# Mutating a minibinder against a DUF5071 domain

The starting design was a helical minibinder of 67 residues, with its second and third helices and nearby loops set against a DUF5071 domain-containing protein from Brevibacillus reuszeri.

Target: MNETIEKLITIQDDYLHLLIQPQDKPYWDNAARVLARMDARRLEHHIPALLLWLQDMNWPGADTIARLLRTFGKPIIAPIQQILQDKDGTWIYWILSEVVKEWPFELVLQIKDELISLANCRLEEGIKEIVQEILQRHRLE

Starting binder: METLEEVYDRVVAAFPGLSPRQRRAKERRREGLVRASEGLSLEQAEALFEVVLRPYTEEEAEAAEAQ

Predicted starting complex, target first:
Amino acid sequence: MNETIEKLITIQDDYLHLLIQPQDKPYWDNAARVLARMDARRLEHHIPALLLWLQDMNWPGADTIARLLRTFGKPIIAPIQQILQDKDGTWIYWILSEVVKEWPFELVLQIKDELISLANCRLEEGIKEIVQEILQRHRLE
Amino acid sequence: METLEEVYDRVVAAFPGLSPRQRRAKERRREGLVRASEGLSLEQAEALFEVVLRPYTEEEAEAAEAQ
Repeated sequence: MNETIEKLITIQDDYLHLLIQPQDKPYWDNAARVLARMDARRLEHHIPALLLWLQDMNWPGADTIARLLRTFGKPIIAPIQQILQDKDGTWIYWILSEVVKEWPFELVLQIKDELISLANCRLEEGIKEIVQEILQRHRLE
Repeated sequence: METLEEVYDRVVAAFPGLSPRQRRAKERRREGLVRASEGLSLEQAEALFEVVLRPYTEEEAEAAEAQ
């Protein structure tokens, strides 16, 4: 497996999409391991597709992709802002708990308005609590 | 010299213990994945097929279930 991964990390960028949620779920974990070994800058155009992988944290590879997603910095902000305005509360919860909760102040500040909006809306129970935790941690309440 | 189709078939044949359902699934995806892989070297295509088609081992499946 490690030799196979090493052969794939140099694959041309045009083929990266083949490693994102490939074929059927049982095969996703191996693909996630390859992606996690790549320079995150190569994957910036694929951030929305990688965020879809966190719709269910029980999906194979989701933990690995979450770790990768924490490394993008500013390029991930606009895609996350779009998700925070979506109706999928479960997806929003996982994005907040797995990615945003681990952010430094500078990134959290960029989505302050979206977080305040979520704290004031009636959504799934876990969302309000985690939004308040994030805002309190960074003194943005 | 192997074609991409021959590489695909060789990789699938090397996976141990595929169920009939798993084998049919790999047969259904063959044309699409081979077509999408045109332009890769045979070495890269082999590695790609091994990654995206390899079933979980028993150890990996048990680790994931243990949470």

The binder's Ala47, Leu48 and Val51, on helix 3, lay against a mostly hydrophobic surface that included target Leu8, Leu18, Leu19 and Val34. From helix 2, Lys26 and Arg29 made polar contacts with target Tyr27, Gln23 and Asp24.

All structures and binding outcomes here were computed, and none was measured. Each step mutated the best binder so far, called the parent.

## Helix 3 and the loop after it

With Val52→Tyr, the binder was predicted to hold the target about as firmly. Valine had rested on target Pro22. Tyrosine also reached target Leu18, hydrogen-bonding to its backbone, but binder Leu48 and Val51 lost touch with target Leu19 and Val34, respectively. The gains and losses may have cancelled, and valine stayed.

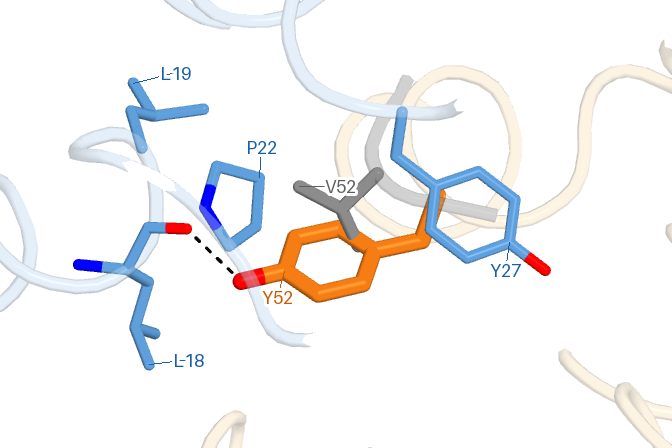
Val52→Tyr, with the old side chain gray, the new one orange, and target residues including Leu18 and Pro22 blue. Here and below, any dashes link polar atoms that lie close in one sampled model; only those that persist from model to model count as bonds in the text.

Following Arg54→Gln, modelled binding was about as tight as the parent's. The loop arginine had leaned on target Met1, whereas glutamine only grazed Met1, Tyr27 and Asn30. That contact apparently mattered little, and the parent stood.

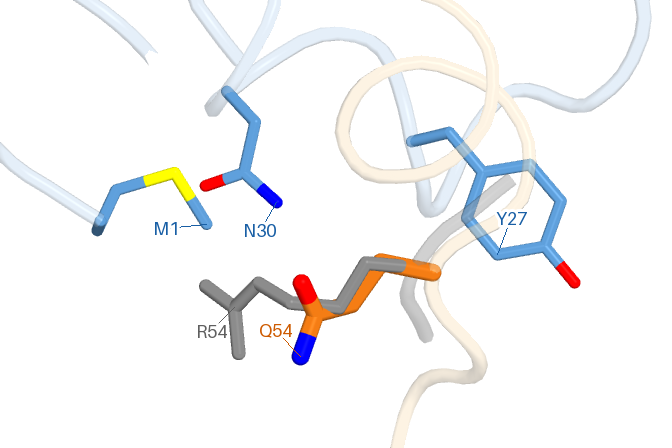
Arg54→Gln near target Met1, Tyr27 and Asn30.

Applied to the parent, Val51→Ile was computed to be binding-neutral. Isoleucine kept valine's contacts with target Leu8, Asn30, Ala31 and Val34 and added Thr4. The extra carbon seemed to fit without helping, so it was not kept.

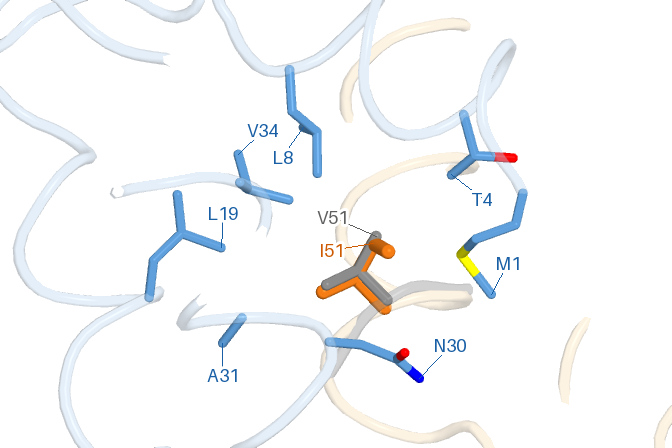
Val51→Ile among target Thr4, Leu8, Asn30, Ala31 and Val34.

Ala47→Val seemed to hurt predicted binding and was dropped. Alanine had sat against target Lys7 and Leu8, and the mutant could not be placed reliably. A branched side chain may have been too bulky there.

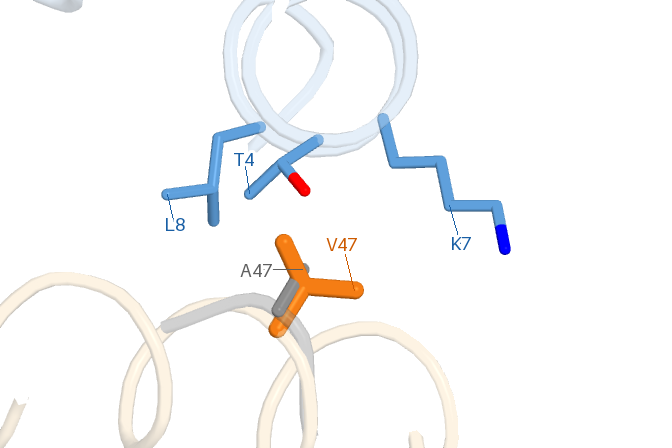
Ala47→Val beside target Thr4, Lys7 and Leu8.

## Helix 4

In the Glu60→Ala mutant, predicted binding was enhanced, making it the new parent. Neither residue touched the target consistently, so the contacts did not explain the gain. Alanine's preference for helices or the loss of a charge might have contributed.

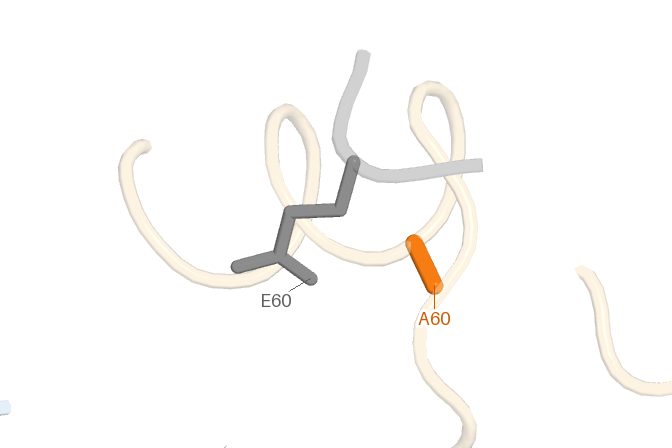
Glu60→Ala, with the old binder laid onto the new pose and no target residue close enough to draw.

## The helix 3 face and the end of helix 2

With Glu50→Asp, the modelled binder held on about as firmly. By then the glutamate only brushed target Thr4, and the shorter acid did likewise. Glutamate stayed.

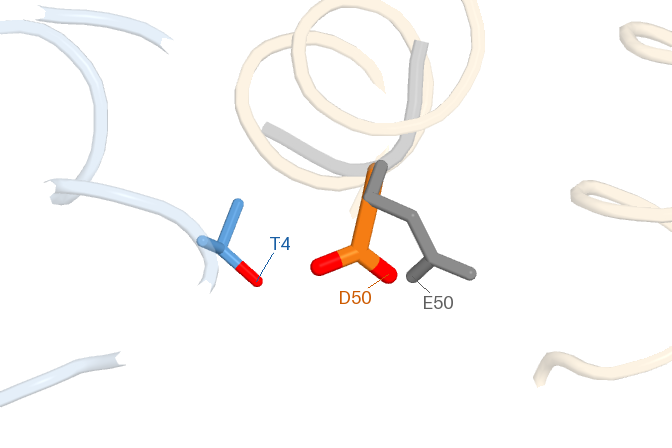
Glu50→Asp near target Thr4.

Following Val51→Phe, the binder was expected to bind far less tightly. Valine had nestled among target Leu8, Asn30, Ala31 and Val34, but phenylalanine gave no dependable pose. A pocket that accepted isoleucine was probably too small for a ring, and the mutation was discarded.

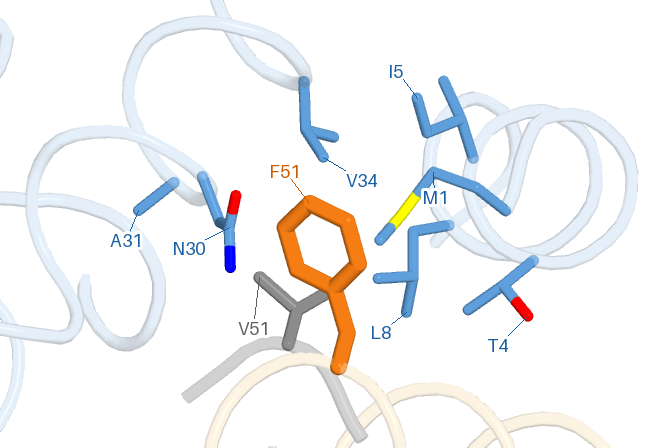
Val51→Phe at target Leu8, Asn30, Ala31 and Val34.

Applied to the same parent, Val51→Asn disfavored predicted binding. Asparagine still touched target Leu8 and Asn30 and hydrogen-bonded to the backbone of Asn30 and Ala31, but lost the packing against Ala31 and Val34. Those bonds probably did not repay burying an amide in a greasy pocket. Valine remained.

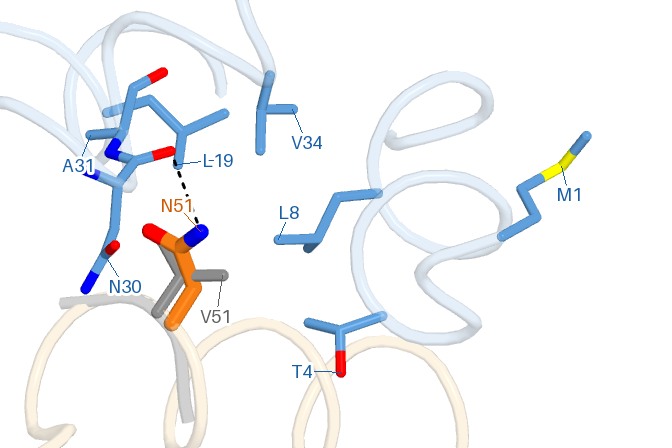
Val51→Asn among target Leu8, Asn30, Ala31 and Val34.

Gln44→Phe seemed to help predicted binding and was carried forward. Glutamine had contacted only target Ile11, while the ring spread over Lys7, Thr10 and Ile11. Binder Leu40 also gained a backbone hydrogen bond to target Tyr15. Covering more nonpolar surface, including the lysine's hydrocarbon stem, was a likely reason.

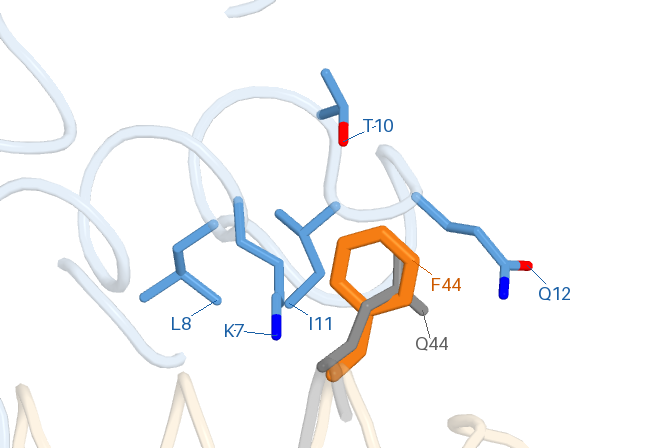
Gln44→Phe against target Lys7, Thr10 and Ile11.

In the Ser37→Thr mutant, computed binding was preserved. Both side chains, at the end of helix 2, merely skimmed target Tyr15 and Leu18. The added methyl apparently found little to do, and serine stayed.

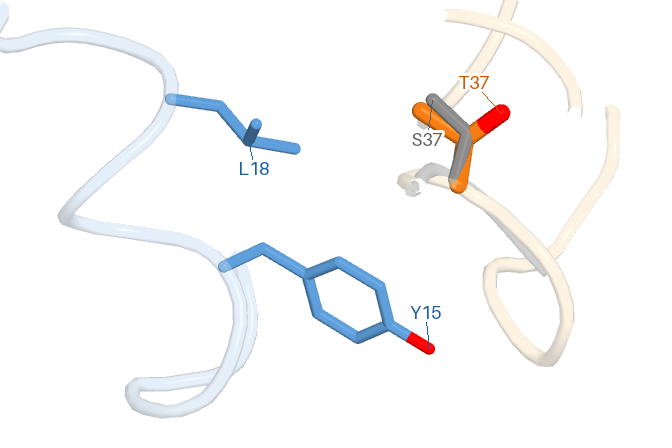
Ser37→Thr near target Tyr15 and Leu18.

With Val52→Tyr, now on the parent carrying Phe44 and Ala60, the binder was predicted to hold far less firmly. Tyrosine again added target Leu18 to valine's Pro22 contact. However, binder Lys26 lost its hydrogen bond to target Tyr27, Leu48 left target Leu19, and Val51 left target Ala31. The ring may have displaced its neighbors, though the contacts did not show why this parent tolerated it so much less. It was dropped.

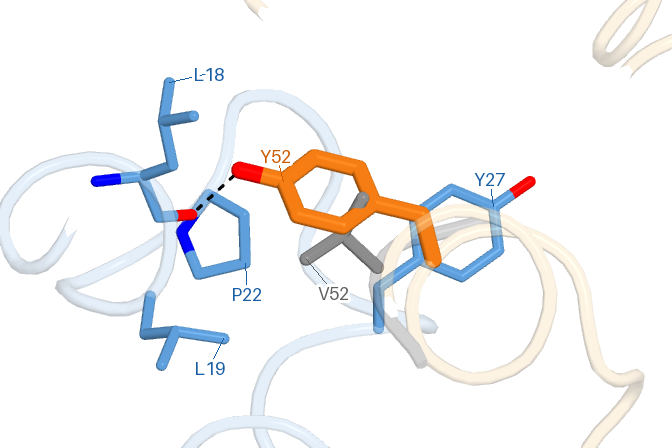
Val52→Tyr among target Leu18, Leu19, Pro22 and Tyr27.

Following Val51→Ile on this parent, expected binding was about the same. Isoleucine added target Met1 and Thr4 to valine's contacts, yet the wider reach again brought no clear benefit. Valine was retained.

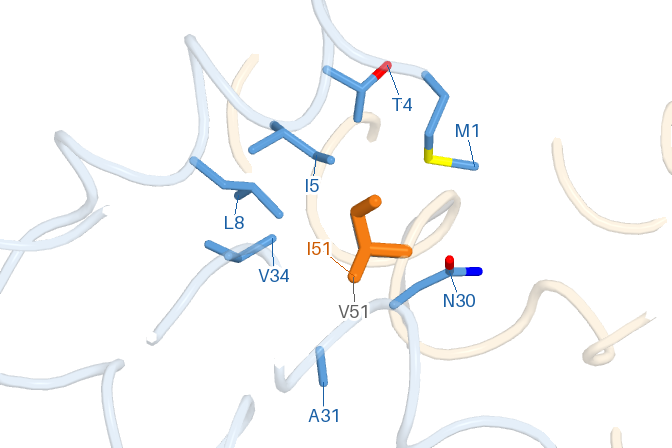
Val51→Ile with target Met1, Thr4, Leu8 and Val34.

## Helix 2 and the loops

Applied to the parent, Lys26→Tyr favored predicted binding and was adopted. Lysine had only hydrogen-bonded to target Tyr27. Tyrosine both bonded to it and lay against it, and binder Arg29 gained a hydrogen bond to the same residue. A ring that offered surface as well as a polar tip plausibly suited this aromatic partner.

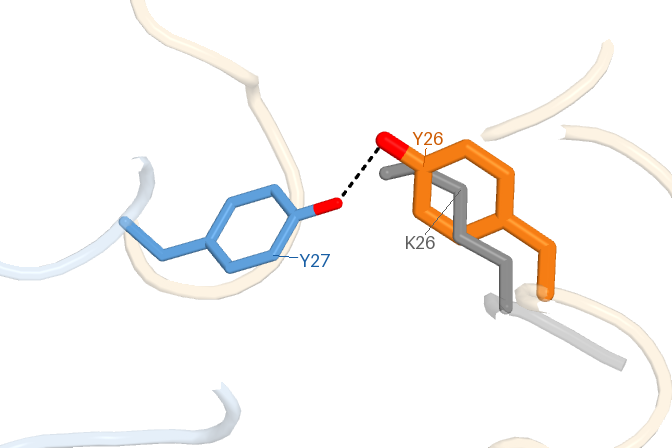
Lys26→Tyr beside target Tyr27.

Arg29→Ser seemed to hurt modelled binding. Arginine had packed against target Tyr27 and hydrogen-bonded to it, while serine scarcely reached Gln23. Binder Tyr26 lost its own bond to target Tyr27, suggesting that the two long side chains supported each other. Arginine stayed.

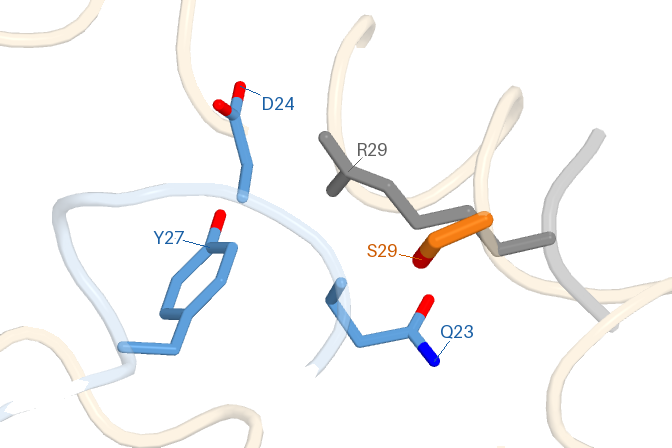
Arg29→Ser near target Gln23, Asp24 and Tyr27.

In the Glu38→Asp mutant, predicted binding was preserved. Both versions of this loop residue bonded to target Tyr15 through the backbone, which probably made side-chain length unimportant. The parent was unchanged.

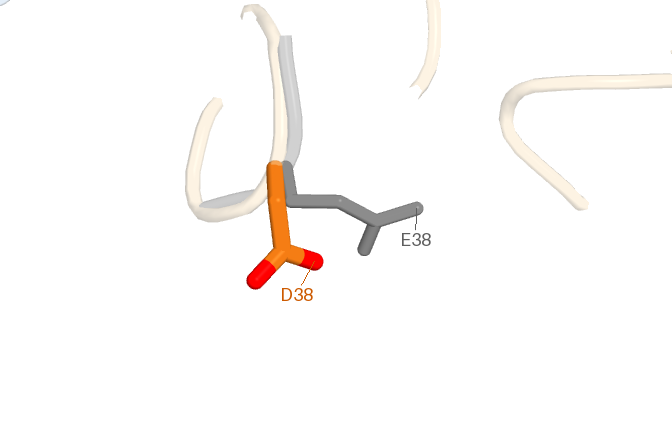
Glu38→Asp, with no target residue close enough to draw.

With Tyr56→Ser, the binder was computed to hold more firmly, and this became the parent. Both loop residues made a backbone-to-backbone hydrogen bond with target Pro26, so the ring appeared dispensable. Binder Tyr26 actually lost its packing on target Tyr27, and the contacts left the gain unexplained.

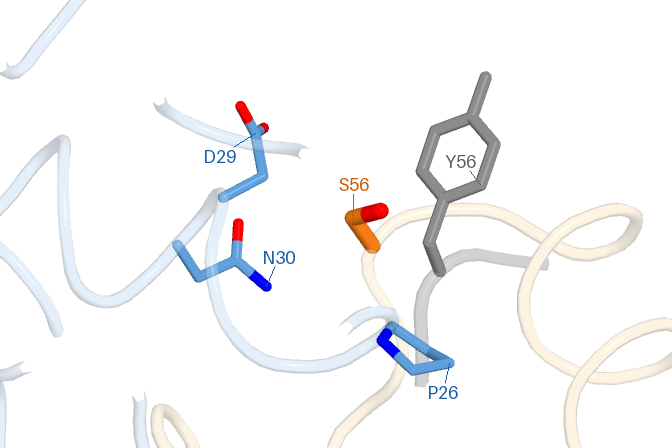
Tyr56→Ser near target Pro26, Asp29 and Asn30.

## Where helices 2 and 3 meet the target

Following Val52→Tyr on the Ser56 parent, the binder was expected to bind far less tightly. Tyrosine once more reached past target Pro22 to Leu18 and its backbone. Binder Arg29 gained a salt bridge to target Asp24, but Ala36 and Leu48 came away from target Leu18 and Leu19, respectively. New polar contacts apparently could not offset the disturbed packing, and valine stayed.

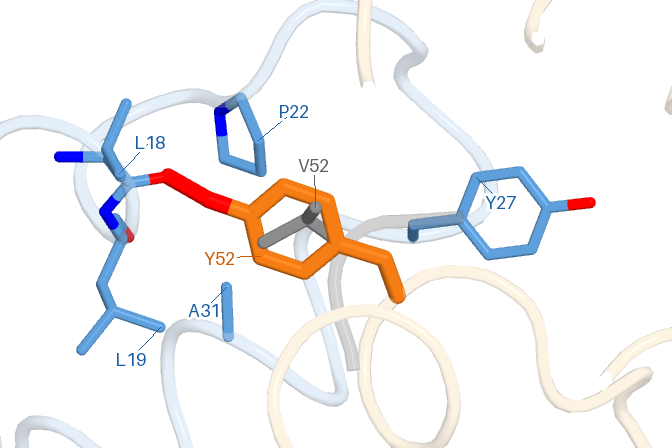
Val52→Tyr among target Leu18, Leu19, Pro22 and Tyr27.

Applied together, Ser37→Thr and Val52→Tyr strongly disfavored predicted binding, and neither was kept. Threonine lost serine's faint contact with target Tyr15 and Leu18. Tyrosine retained target Pro22, added Tyr27 and bonded to the Leu18 backbone, while binder Ala36, Val51 and Pro55 lost packing contacts. Tyrosine alone had done similar damage to this parent, making it the likelier cause.

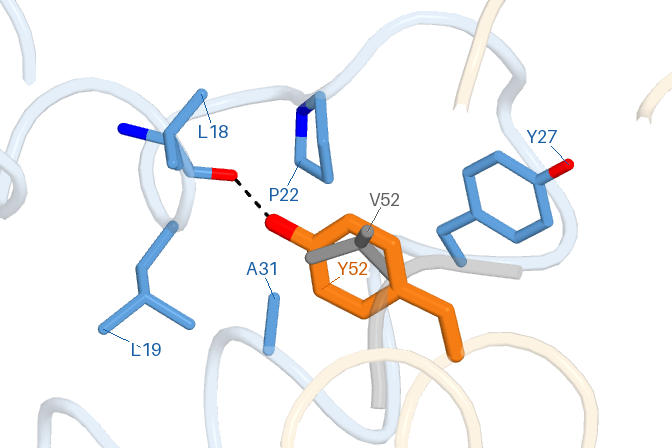
Val52→Tyr from the double mutant, near target Leu18, Pro22 and Tyr27.

The pair Gln22→Leu and Thr57→Ser seemed to help predicted binding and was kept. Neither original residue had a steady target contact. Leu22, on helix 2, just brushed target Tyr27, and Ser57 in the loop still had none. Binder Tyr26 regained its packing on target Tyr27, and Arg29 gained a hydrogen bond to target Gln23. The benefit may have been indirect, and neither mutation could be credited alone.

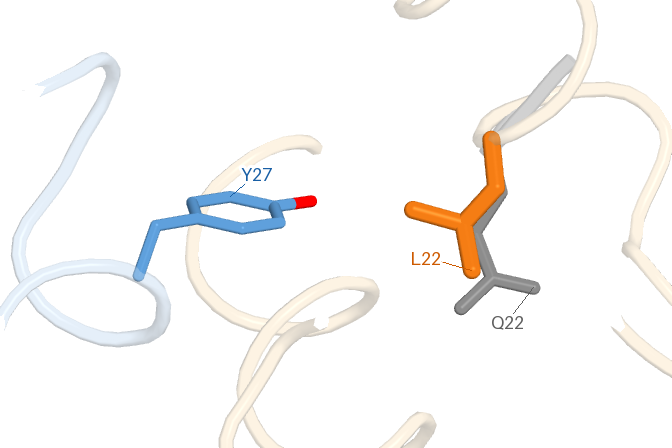
Gln22→Leu from the double mutant, beside target Tyr27.

## What this target wants

The best design combined Gln22→Leu, Lys26→Tyr, Gln44→Phe, Tyr56→Ser, Thr57→Ser and Glu60→Ala. It was predicted to bind far better than the start, with a confidently modelled interface.

Final binder: METLEEVYDRVVAAFPGLSPRLRRAYERRREGLVRASEGLSLEFAEALFEVVLRPSSEEAAEAAEAQ

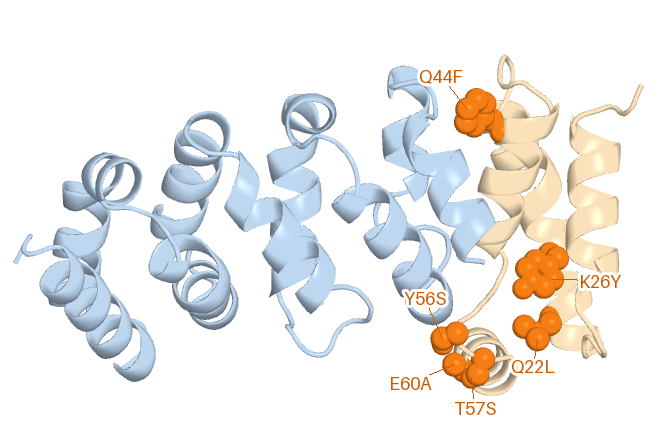
The final complex, with the target pale blue, the binder pale orange, and side chains that differ from the start as orange spheres.

The predictions favored a snug hydrophobic face on binder helix 3: small Ala47 against target Leu8, valine or isoleucine at 51 between target Leu8 and Val34, and compact Val52 on target Pro22. An aromatic ring was welcome at 44, over target Thr10 and Ile11. Binder Ala36, Leu40 and Leu48 covered target Ile11, Tyr15, Leu18 and Leu19, and Glu43 paired with target Lys7, though none of these was varied.

Around target Tyr27, the models favored side chains that could both pack and hydrogen-bond, namely Tyr26 and Arg29. Near target Pro26 they preferred the small Ser56 and Ala60, the latter touching that proline in the final structure. Conservative changes at binder positions 37, 38 and 50, and glutamine at 54, made little difference.

The predictions argued against extra bulk at 47, a ring or an amide at 51, shortening Arg29 to serine, and tyrosine at 52, which was neutral only in the starting design.